# Fitting a minibinder to the bacterial acetyltransferase YdaF

An isoleucine sits on a loop of YdaF, a bacterial ribosomal N-acetyltransferase, offering a greasy side chain among mostly polar neighbors. Our 78-residue minibinder covers this region with three strands and their adjoining loops.

The target sequence: MLKGNNIHIRAIREADLDELARHLNDIEGRGEFLPTIMVSNAELHRQYNEDGFISEASSRFLITDHSGHILGSVWAFKSVPYFDAMEVGYHIFEPQNCGKGFASEALRLFTDFLFESQQINRVEVRVSTENTASENVAKKIGFVYEGTNREAAFSKGKLFDMHMYSIIRRDWQQV

The starting binder: MKAEELEREIREMAEKIKSPEDFEELYEFAKENGAKLYGEPEDDYSVYIYLEDDDYSANIFVRYDPDSKKIFISIKRR

Modelled complex:
């Protein structure tokens, strides 16, 4: 468990899978910028049984409050196999929990964890150019703009440009 | 203990975890032998363990799920 000021980040337990499925299948709760994807409980259980959502190449964790209530999820994966890097994503599941600094704290805590626990040089995040809230979260943590991928993402009938942000180990060590 | 030997001992202990108490025993063993640890046993039975000496390093993730009774181990050497 990674302990933050307002949140914890922890591994997914088998007992979490029904609640996680409900959040992942809440199409309205995913907002404008996450893919519209349905996932079955059976598929989540199959993935859990394979590696507990934690492997060398990818991982998924839960964001909770101090009482253990699930607020969202944070994950990492190797988007470019030859980069010494991990890409991260996050989702605060319910709208009433947005805007409370949970995403910023989760991204900071998870970025620190990745640099401390893995011998990588970069952590990357991609953000829709129309998602100002997520862009501000990345900037607040110290992520640096590197470019925009034109019309790279599609969600709810719309194409979006995606900003690329990163933080490198040298700059992370100075924070 | 050298980091490579410590990694082998931790992996062998992790493969034998069948209870929360077994997880706590692994955690204390790693701590007593100077491993860098992320995670607390009483929180969720998961720990990230970093081992290094001059020419060896390893990252070990150990997770015990008391609900499913499953153990998950991920090791990366560099």
């Amino acid at each position: 468990m990674l302990k933050g000021n307002n949140i914890h980040i922890r591994a997914i337990r088998e007992a979490d899978l029904d609640e996680l499925a409900r959040h992942l299948n809440d199409i309205e709760g995913r907002g404008e910028f996450l893919p519209t994807i349905m996932v079955s409980n059976a598929e989540l259980h199959r993935q859990y049984n394979e590696d507990g959502f934690i492997s060398e190449a990818s991982s998924r964790f839960l964001i909770t409050d101090h009482s253990g209530h699930i607020l969202g999820s944070v994950w990492a994966f190797k988007s470019v196999p030859y980069f010494d890097a991990m890409e991260v994503g996050y989702h605060i599941f319910e709208p009433q929990n947005c805007g409370k600094g949970f995403a910023s704290e989760a991204l900071r805590l998870f970025t620190d964890f990745l640099f401390e626990s893995q011998q990588i040089n970069r952590v990357e995040v991609r953000v829709s150019t129309e998602n100002t809230a997520s862009e501000n979260v990345a900037k607040k943590i110290g992520f640096v703009y590197e470019g925009t991928n034109r019309e790279a993402a599609f969600s709810k009938g719309k194409l979006f440009d995606m900003h690329m942000y990163s933080i490198i180990r040298r700059d992370w060590q100075q924070v | 203990m050298k980091a490579e030997e410590l990694e082998r001992e931790i992996r062998e202990m992790a493969e034998k975890i069948k209870s929360p108490e077994d997880f706590e025993e692994l955690y204390e063993f790693a701590k007593e032998n100077g491993a860098k640890l992320y995670g607390e046993p009483e929180d969720d039975y998961s720990v990230y363990i970093y081992l290094e000496d001059d020419d060896y390093s390893a990252n070990i993730f150990v997770r015990y799920d008391p609900d499913s009774k499953k153990i998950f181990i991920s090791i990366k050497r560099r």

Every swap below is made in the binder, and each mutant is compared with the baseline, the best design so far. The structures and the effects at their interface are all computed, with nothing measured in a lab.

## The binder's loops

What happens if glycine 39 goes to leucine and aspartate 67 to glutamate? Gly39 only grazes the target's Met1, while Asp67 forms a salt bridge with its Arg13. The pair is predicted to destabilize the complex, and both swaps are dropped. The mutant cannot be placed reliably on the target, so neither swap can be singled out.

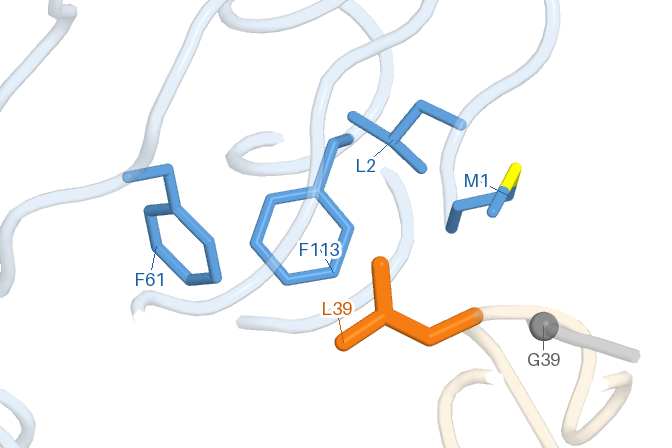
Glycine 39 to leucine near the target's Met1, Leu2, Phe61 and Phe113, with the old residue gray, the new one orange and the target blue. Dashes in these pictures mark polar contacts in a single prediction; some don't hold up in repeat predictions, and the text doesn't count them.

## The strands facing the isoleucine loop

How does the binder take phenylalanine 61 to methionine? The ring, on the second strand, rests against the target's Ile54. This swap is predicted to stabilize the complex greatly, and it becomes the baseline. Methionine keeps that contact, while the binder's Arg63 now reaches Ile54 and the backbone of the target's Gly52, and the binder's Tyr48 meets the target's Phe61. A flexible side chain may let its neighbors settle closer, although some contacts go, including the Asp67 salt bridge.

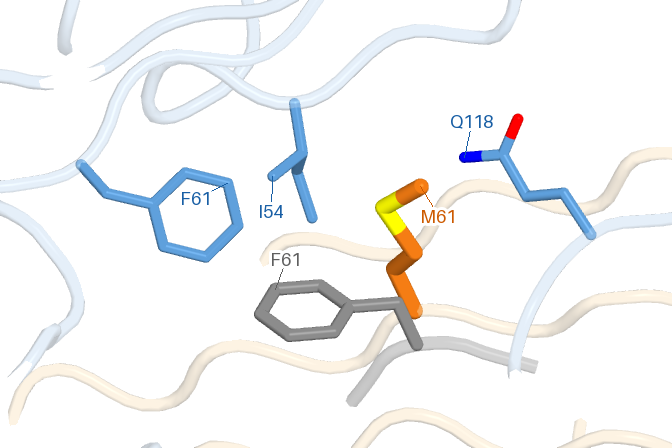
Phenylalanine 61 to methionine, with the target's Ile54, Phe61 and Gln118.

What about arginine 63 to alanine? Arg63 lies against the target's Ala11 and Ile54 and hydrogen bonds to the backbone of its Gly52 and Arg60. Predicted stability hardly moves, so arginine stays. Alanine loses the bonds and only brushes Ala11 and Ile54. Perhaps those bonds just repay the cost of taking a charge out of water.

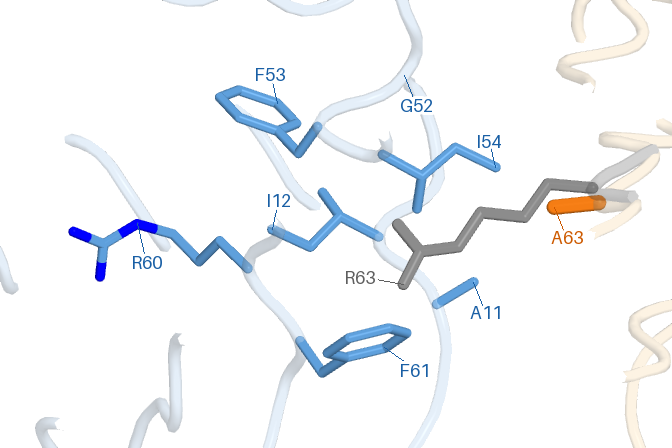
Arginine 63 to alanine, with the target's Ala11, Gly52, Ile54 and Arg60.

On the third strand, what does phenylalanine 72 to leucine do? The ring spans the target's Tyr48, Asn49, Asp51, Gly52 and Ile54. Leucine is predicted to destabilize the complex severely and is discarded. No dependable bound arrangement emerges, but a plausible explanation is that a smaller, branched side chain cannot cover the same surface as a flat ring.

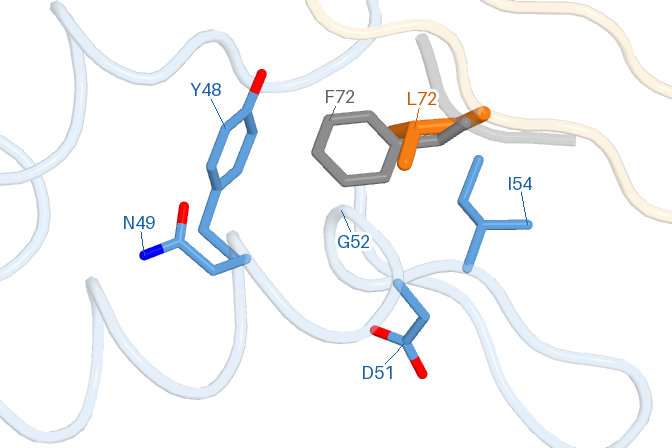
Phenylalanine 72 to leucine, with the target's Tyr48, Asn49, Asp51, Gly52 and Ile54.

And serine 74 to alanine, on the same strand? Ser74 touches the target's Ile54 and Ser55 and hydrogen bonds to the backbone of its Glu56. The swap is predicted to stabilize the complex and joins the baseline. Alanine gives up the bond but keeps both other contacts, suggesting that a small nonpolar group suits Ile54 better than a hydroxyl does.

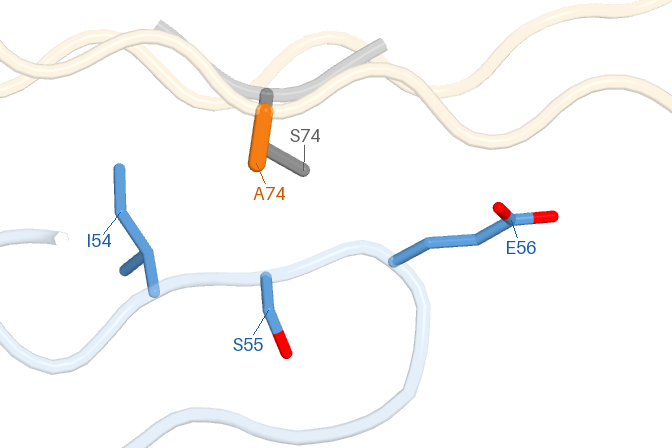
Serine 74 to alanine, with the target's Ile54, Ser55 and Glu56.

## Around the target's N-terminus and Ser117

Where does aspartate 44 to phenylalanine lead? This loop residue hydrogen bonds to the backbone of the target's Met1 and Ala11 and leans on its Met1 and Arg10. The ring is predicted to destabilize the complex, so aspartate remains. Phenylalanine touches Met1, Arg10 and Arg13 but cannot make those bonds, and the binder's Met61 and Ala74 both lose Ile54. The bonds probably help seat the whole binder.

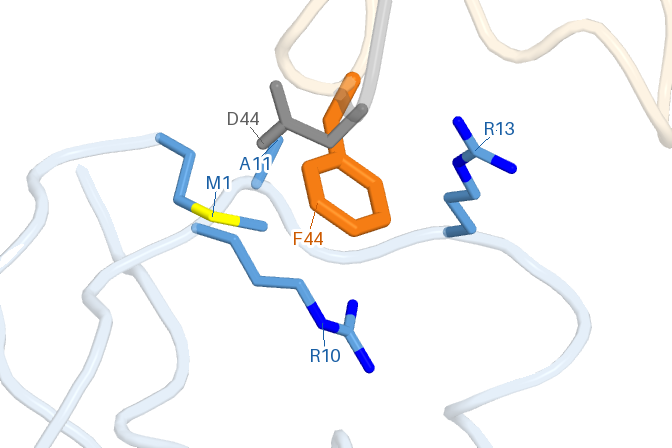
Aspartate 44 to phenylalanine, with the target's Met1, Arg10, Ala11 and Arg13.

What follows from asparagine 59 to serine? Asn59, on the second strand, hydrogen bonds to the backbone of the target's Ser117 and contacts its Gln118. Serine is predicted to stabilize the complex and is carried forward. It keeps the bond, while the binder's Tyr50 picks up Gln118 and its Ser46 bonds to the target's Met1 backbone. The shorter side chain may allow a snugger fit.

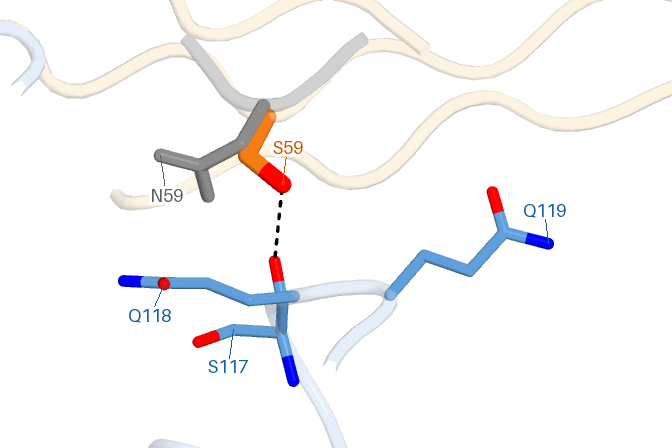
Asparagine 59 to serine, with the target's Ser117, Gln118 and Gln119.

## The third strand near Asn49

How does lysine 70 to aspartate fare? Lys70 makes only glancing contact with the target's Tyr48 and Asn49. A large destabilization of the complex is predicted, and lysine is retained. Aspartate puts a negative charge near the target's Glu14, and the binder's Ser46 and Tyr50 lose their recent gains. Repulsion is the likely cause.

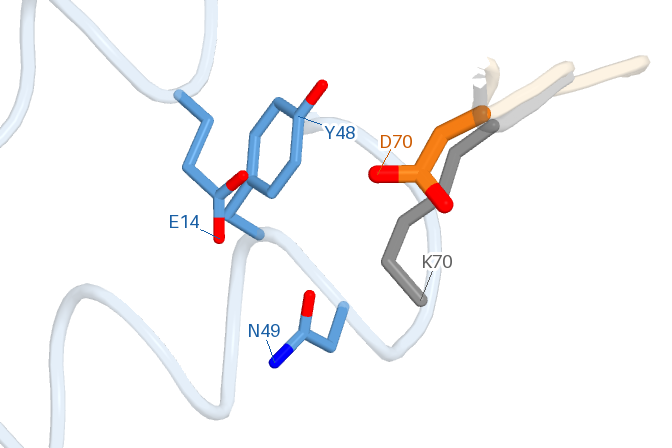
Lysine 70 to aspartate, with the target's Glu14, Tyr48 and Asn49.

## The Phe113 helix and the N-terminus

What if tyrosine 38 goes to isoleucine and tyrosine 50 to arginine? Tyr38, in a loop, covers the target's Phe113, Glu116 and Ser117 and bonds to the Glu116 backbone. Tyr50, on the first strand, lies against the target's Ser117 and Gln118. Together the swaps are predicted to stabilize the complex, and both enter the baseline. Isoleucine covers the same helix patch without the bond, while arginine keeps Ser117 and hydrogen bonds to the target's Gln119. Compact nonpolar packing or the longer polar reach could be responsible, but this mutant cannot separate them.

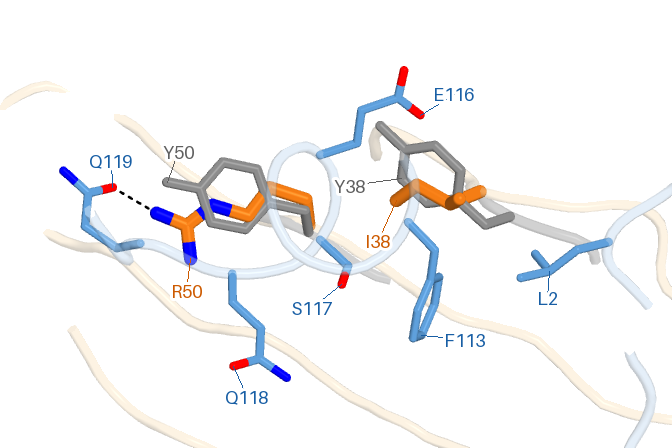
Tyrosine 38 to isoleucine and tyrosine 50 to arginine, with the target's Phe113, Glu116, Ser117 and Gln119.

Nearby, what comes of glutamate 40 to aspartate? Glu40 touches the target's Lys3, and its backbone pairs with that of the target's Met1. The complex is predicted to be about as stable as before, and the baseline stands. Aspartate keeps both contacts and adds a salt bridge to Lys3, which may be worth little if water competes for the charges.

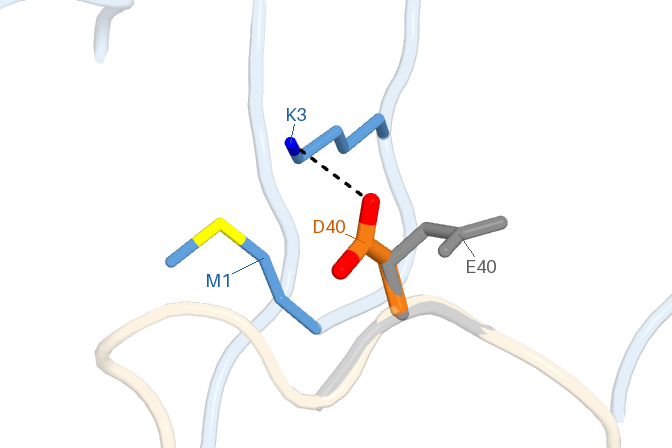
Glutamate 40 to aspartate, with the target's Met1 and Lys3.

## The rim at Asn49 and Gln119

What does lysine 70 to arginine bring? The lysine still just skims the target's Tyr48 and Asn49. With no real change in predicted stability, the swap is set aside. Arginine hydrogen bonds to both the side chain and backbone of Asn49. Taken with the aspartate result, this suggests that charge matters more here than extra bonds.

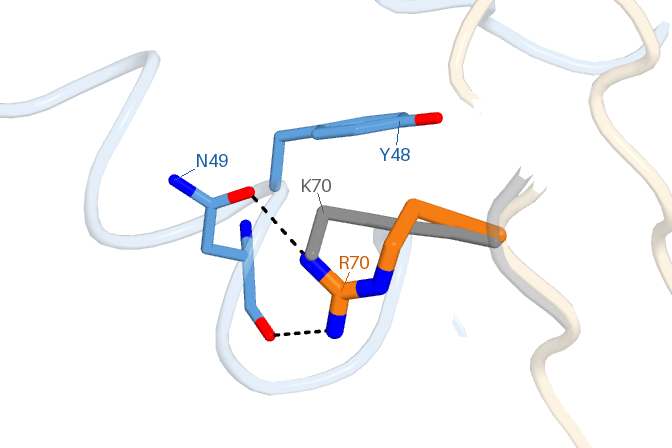
Lysine 70 to arginine, with the target's Tyr48 and Asn49.

How about glutamate 52 to tyrosine? Glu52, on the first strand, scarcely reaches the target's Gln119. The prediction is essentially neutral, so glutamate stays. Tyrosine finds no consistent partner, probably because the position lies at the interface's edge.

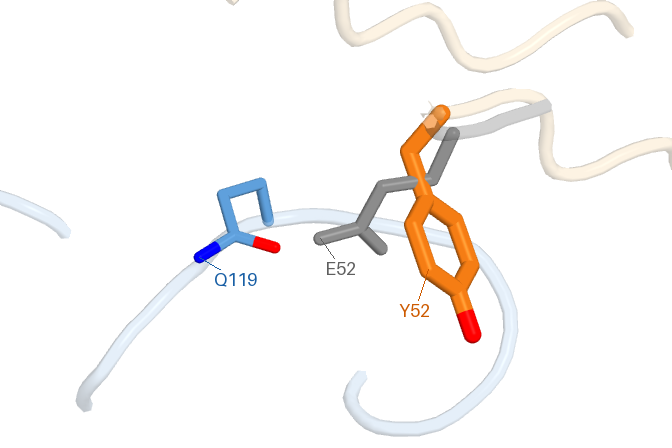
Glutamate 52 to tyrosine, with the target's Gln119.

And arginine 78 to phenylalanine, at the binder's C-terminus? Arg78 also only grazes the target's Gln119 in this baseline. Predicted stability holds level, and the swap is not kept. The ring settles against the target's Gln118 and Gln119, but the binder's Arg50 stops packing against Gln119, so one contact may simply replace another.

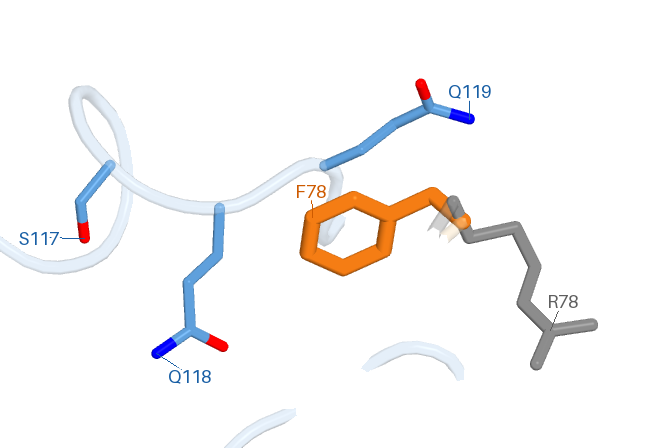
Arginine 78 to phenylalanine, with the target's Ser117, Gln118 and Gln119.

## The loop carrying positions 38 and 40

What is the effect of isoleucine 38 to valine? Ile38 sits on the target's Phe113, Glu116 and Ser117. The mutant is predicted to neither stabilize nor destabilize the complex, leaving isoleucine in place. Valine touches the same residues, so the extra carbon appears dispensable.

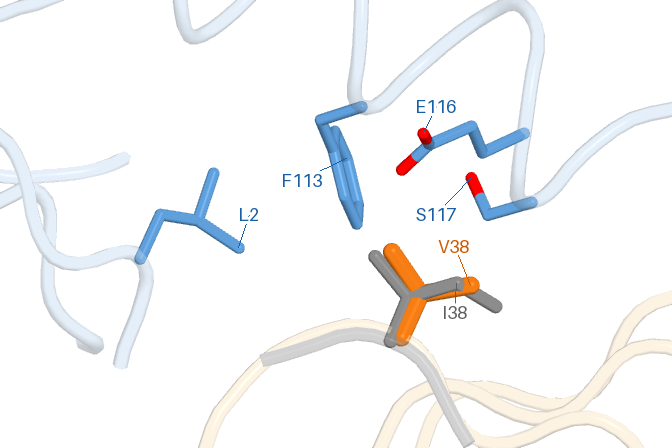
Isoleucine 38 to valine, with the target's Phe113, Glu116 and Ser117.

What happens with glutamate 40 to valine? Glu40 has its backbone bond to the target's Met1 and its contact with Lys3. Little change in stability is predicted, and glutamate remains. Valine preserves both interactions, as aspartate does, implying that this position works mainly through its backbone.

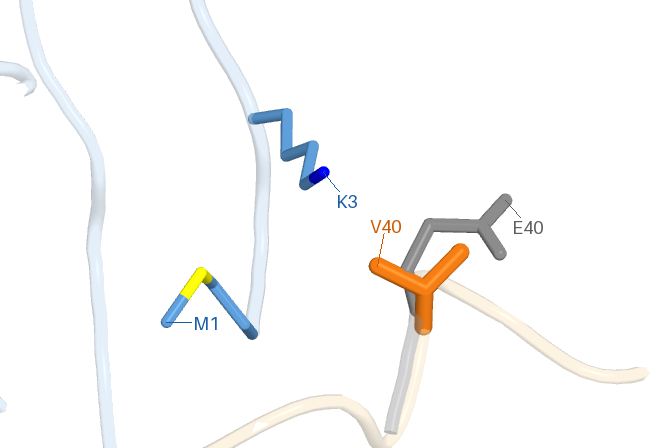
Glutamate 40 to valine, with the target's Met1 and Lys3.

## Beside Gln119 and Ile54

How do glutamate 52 to aspartate and arginine 78 to lysine work together? Both original residues make only faint contact with the target's Gln119. The pair leaves predicted stability much the same and is not adopted. Asp52 has no lasting contact, while Lys78 forms a salt bridge with the target's Asp84 and bonds to its Gln119 backbone. The contacts don't explain why this brings no gain.

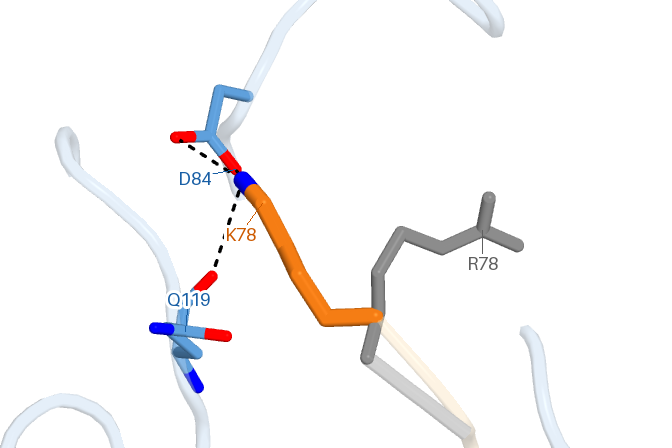
Arginine 78 to lysine, with the target's Asp84 and Gln119.

What about arginine 63 to leucine? Arg63 still touches the target's Ala11 and Ile54 and bonds to the backbone of its Gly52 and Arg60. The predicted complex is comparably stable, so the baseline is unchanged. Leucine keeps the nonpolar contacts without the bonds. Since alanine is also tolerated, neither kind of contact seems essential here.

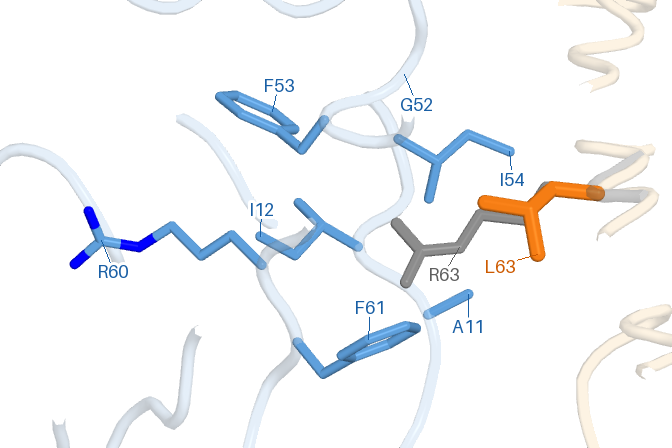
Arginine 63 to leucine, with the target's Ala11, Gly52, Ile54 and Arg60.

## What YdaF wants from a binder

The best design carries Ile38, Arg50, Ser59, Met61 and Ala74. Its interface is modelled with confidence, and it is predicted to form a far more stable complex than the starting binder.

Its sequence: MKAEELEREIREMAEKIKSPEDFEELYEFAKENGAKLIGEPEDDYSVYIRLEDDDYSASIMVRYDPDSKKIFIAIKRR

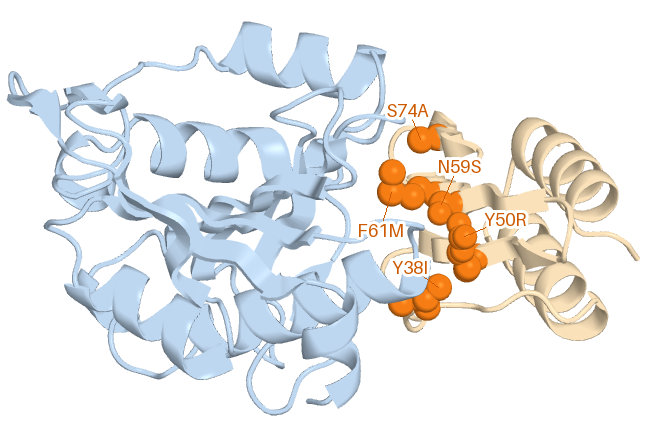
The whole final complex, with the target pale blue, the binder pale orange and side chains that differ from the start as orange spheres.

The predictions favor nonpolar side chains around the target's Ile54: a flexible methionine at binder position 61, an aromatic ring at 72 and a small alanine at 74. Where the target offers backbone, they favor short polar residues, with Asp44 bonding to its Met1 and Ala11, and Ser59 to its Ser117. Isoleucine or valine at 38 suits the target's Phe113 helix alongside arginine at 50, though that pairing's benefit cannot be divided between them.

Binder positions 40, 52, 63 and 78 tolerate varied side chains, and added contacts there bring no predicted gain. Position 70 accepts lysine or arginine. The predictions argue against a negative charge at 70 near the target's Glu14, a bulky ring in place of Asp44, and trading Phe72 for leucine.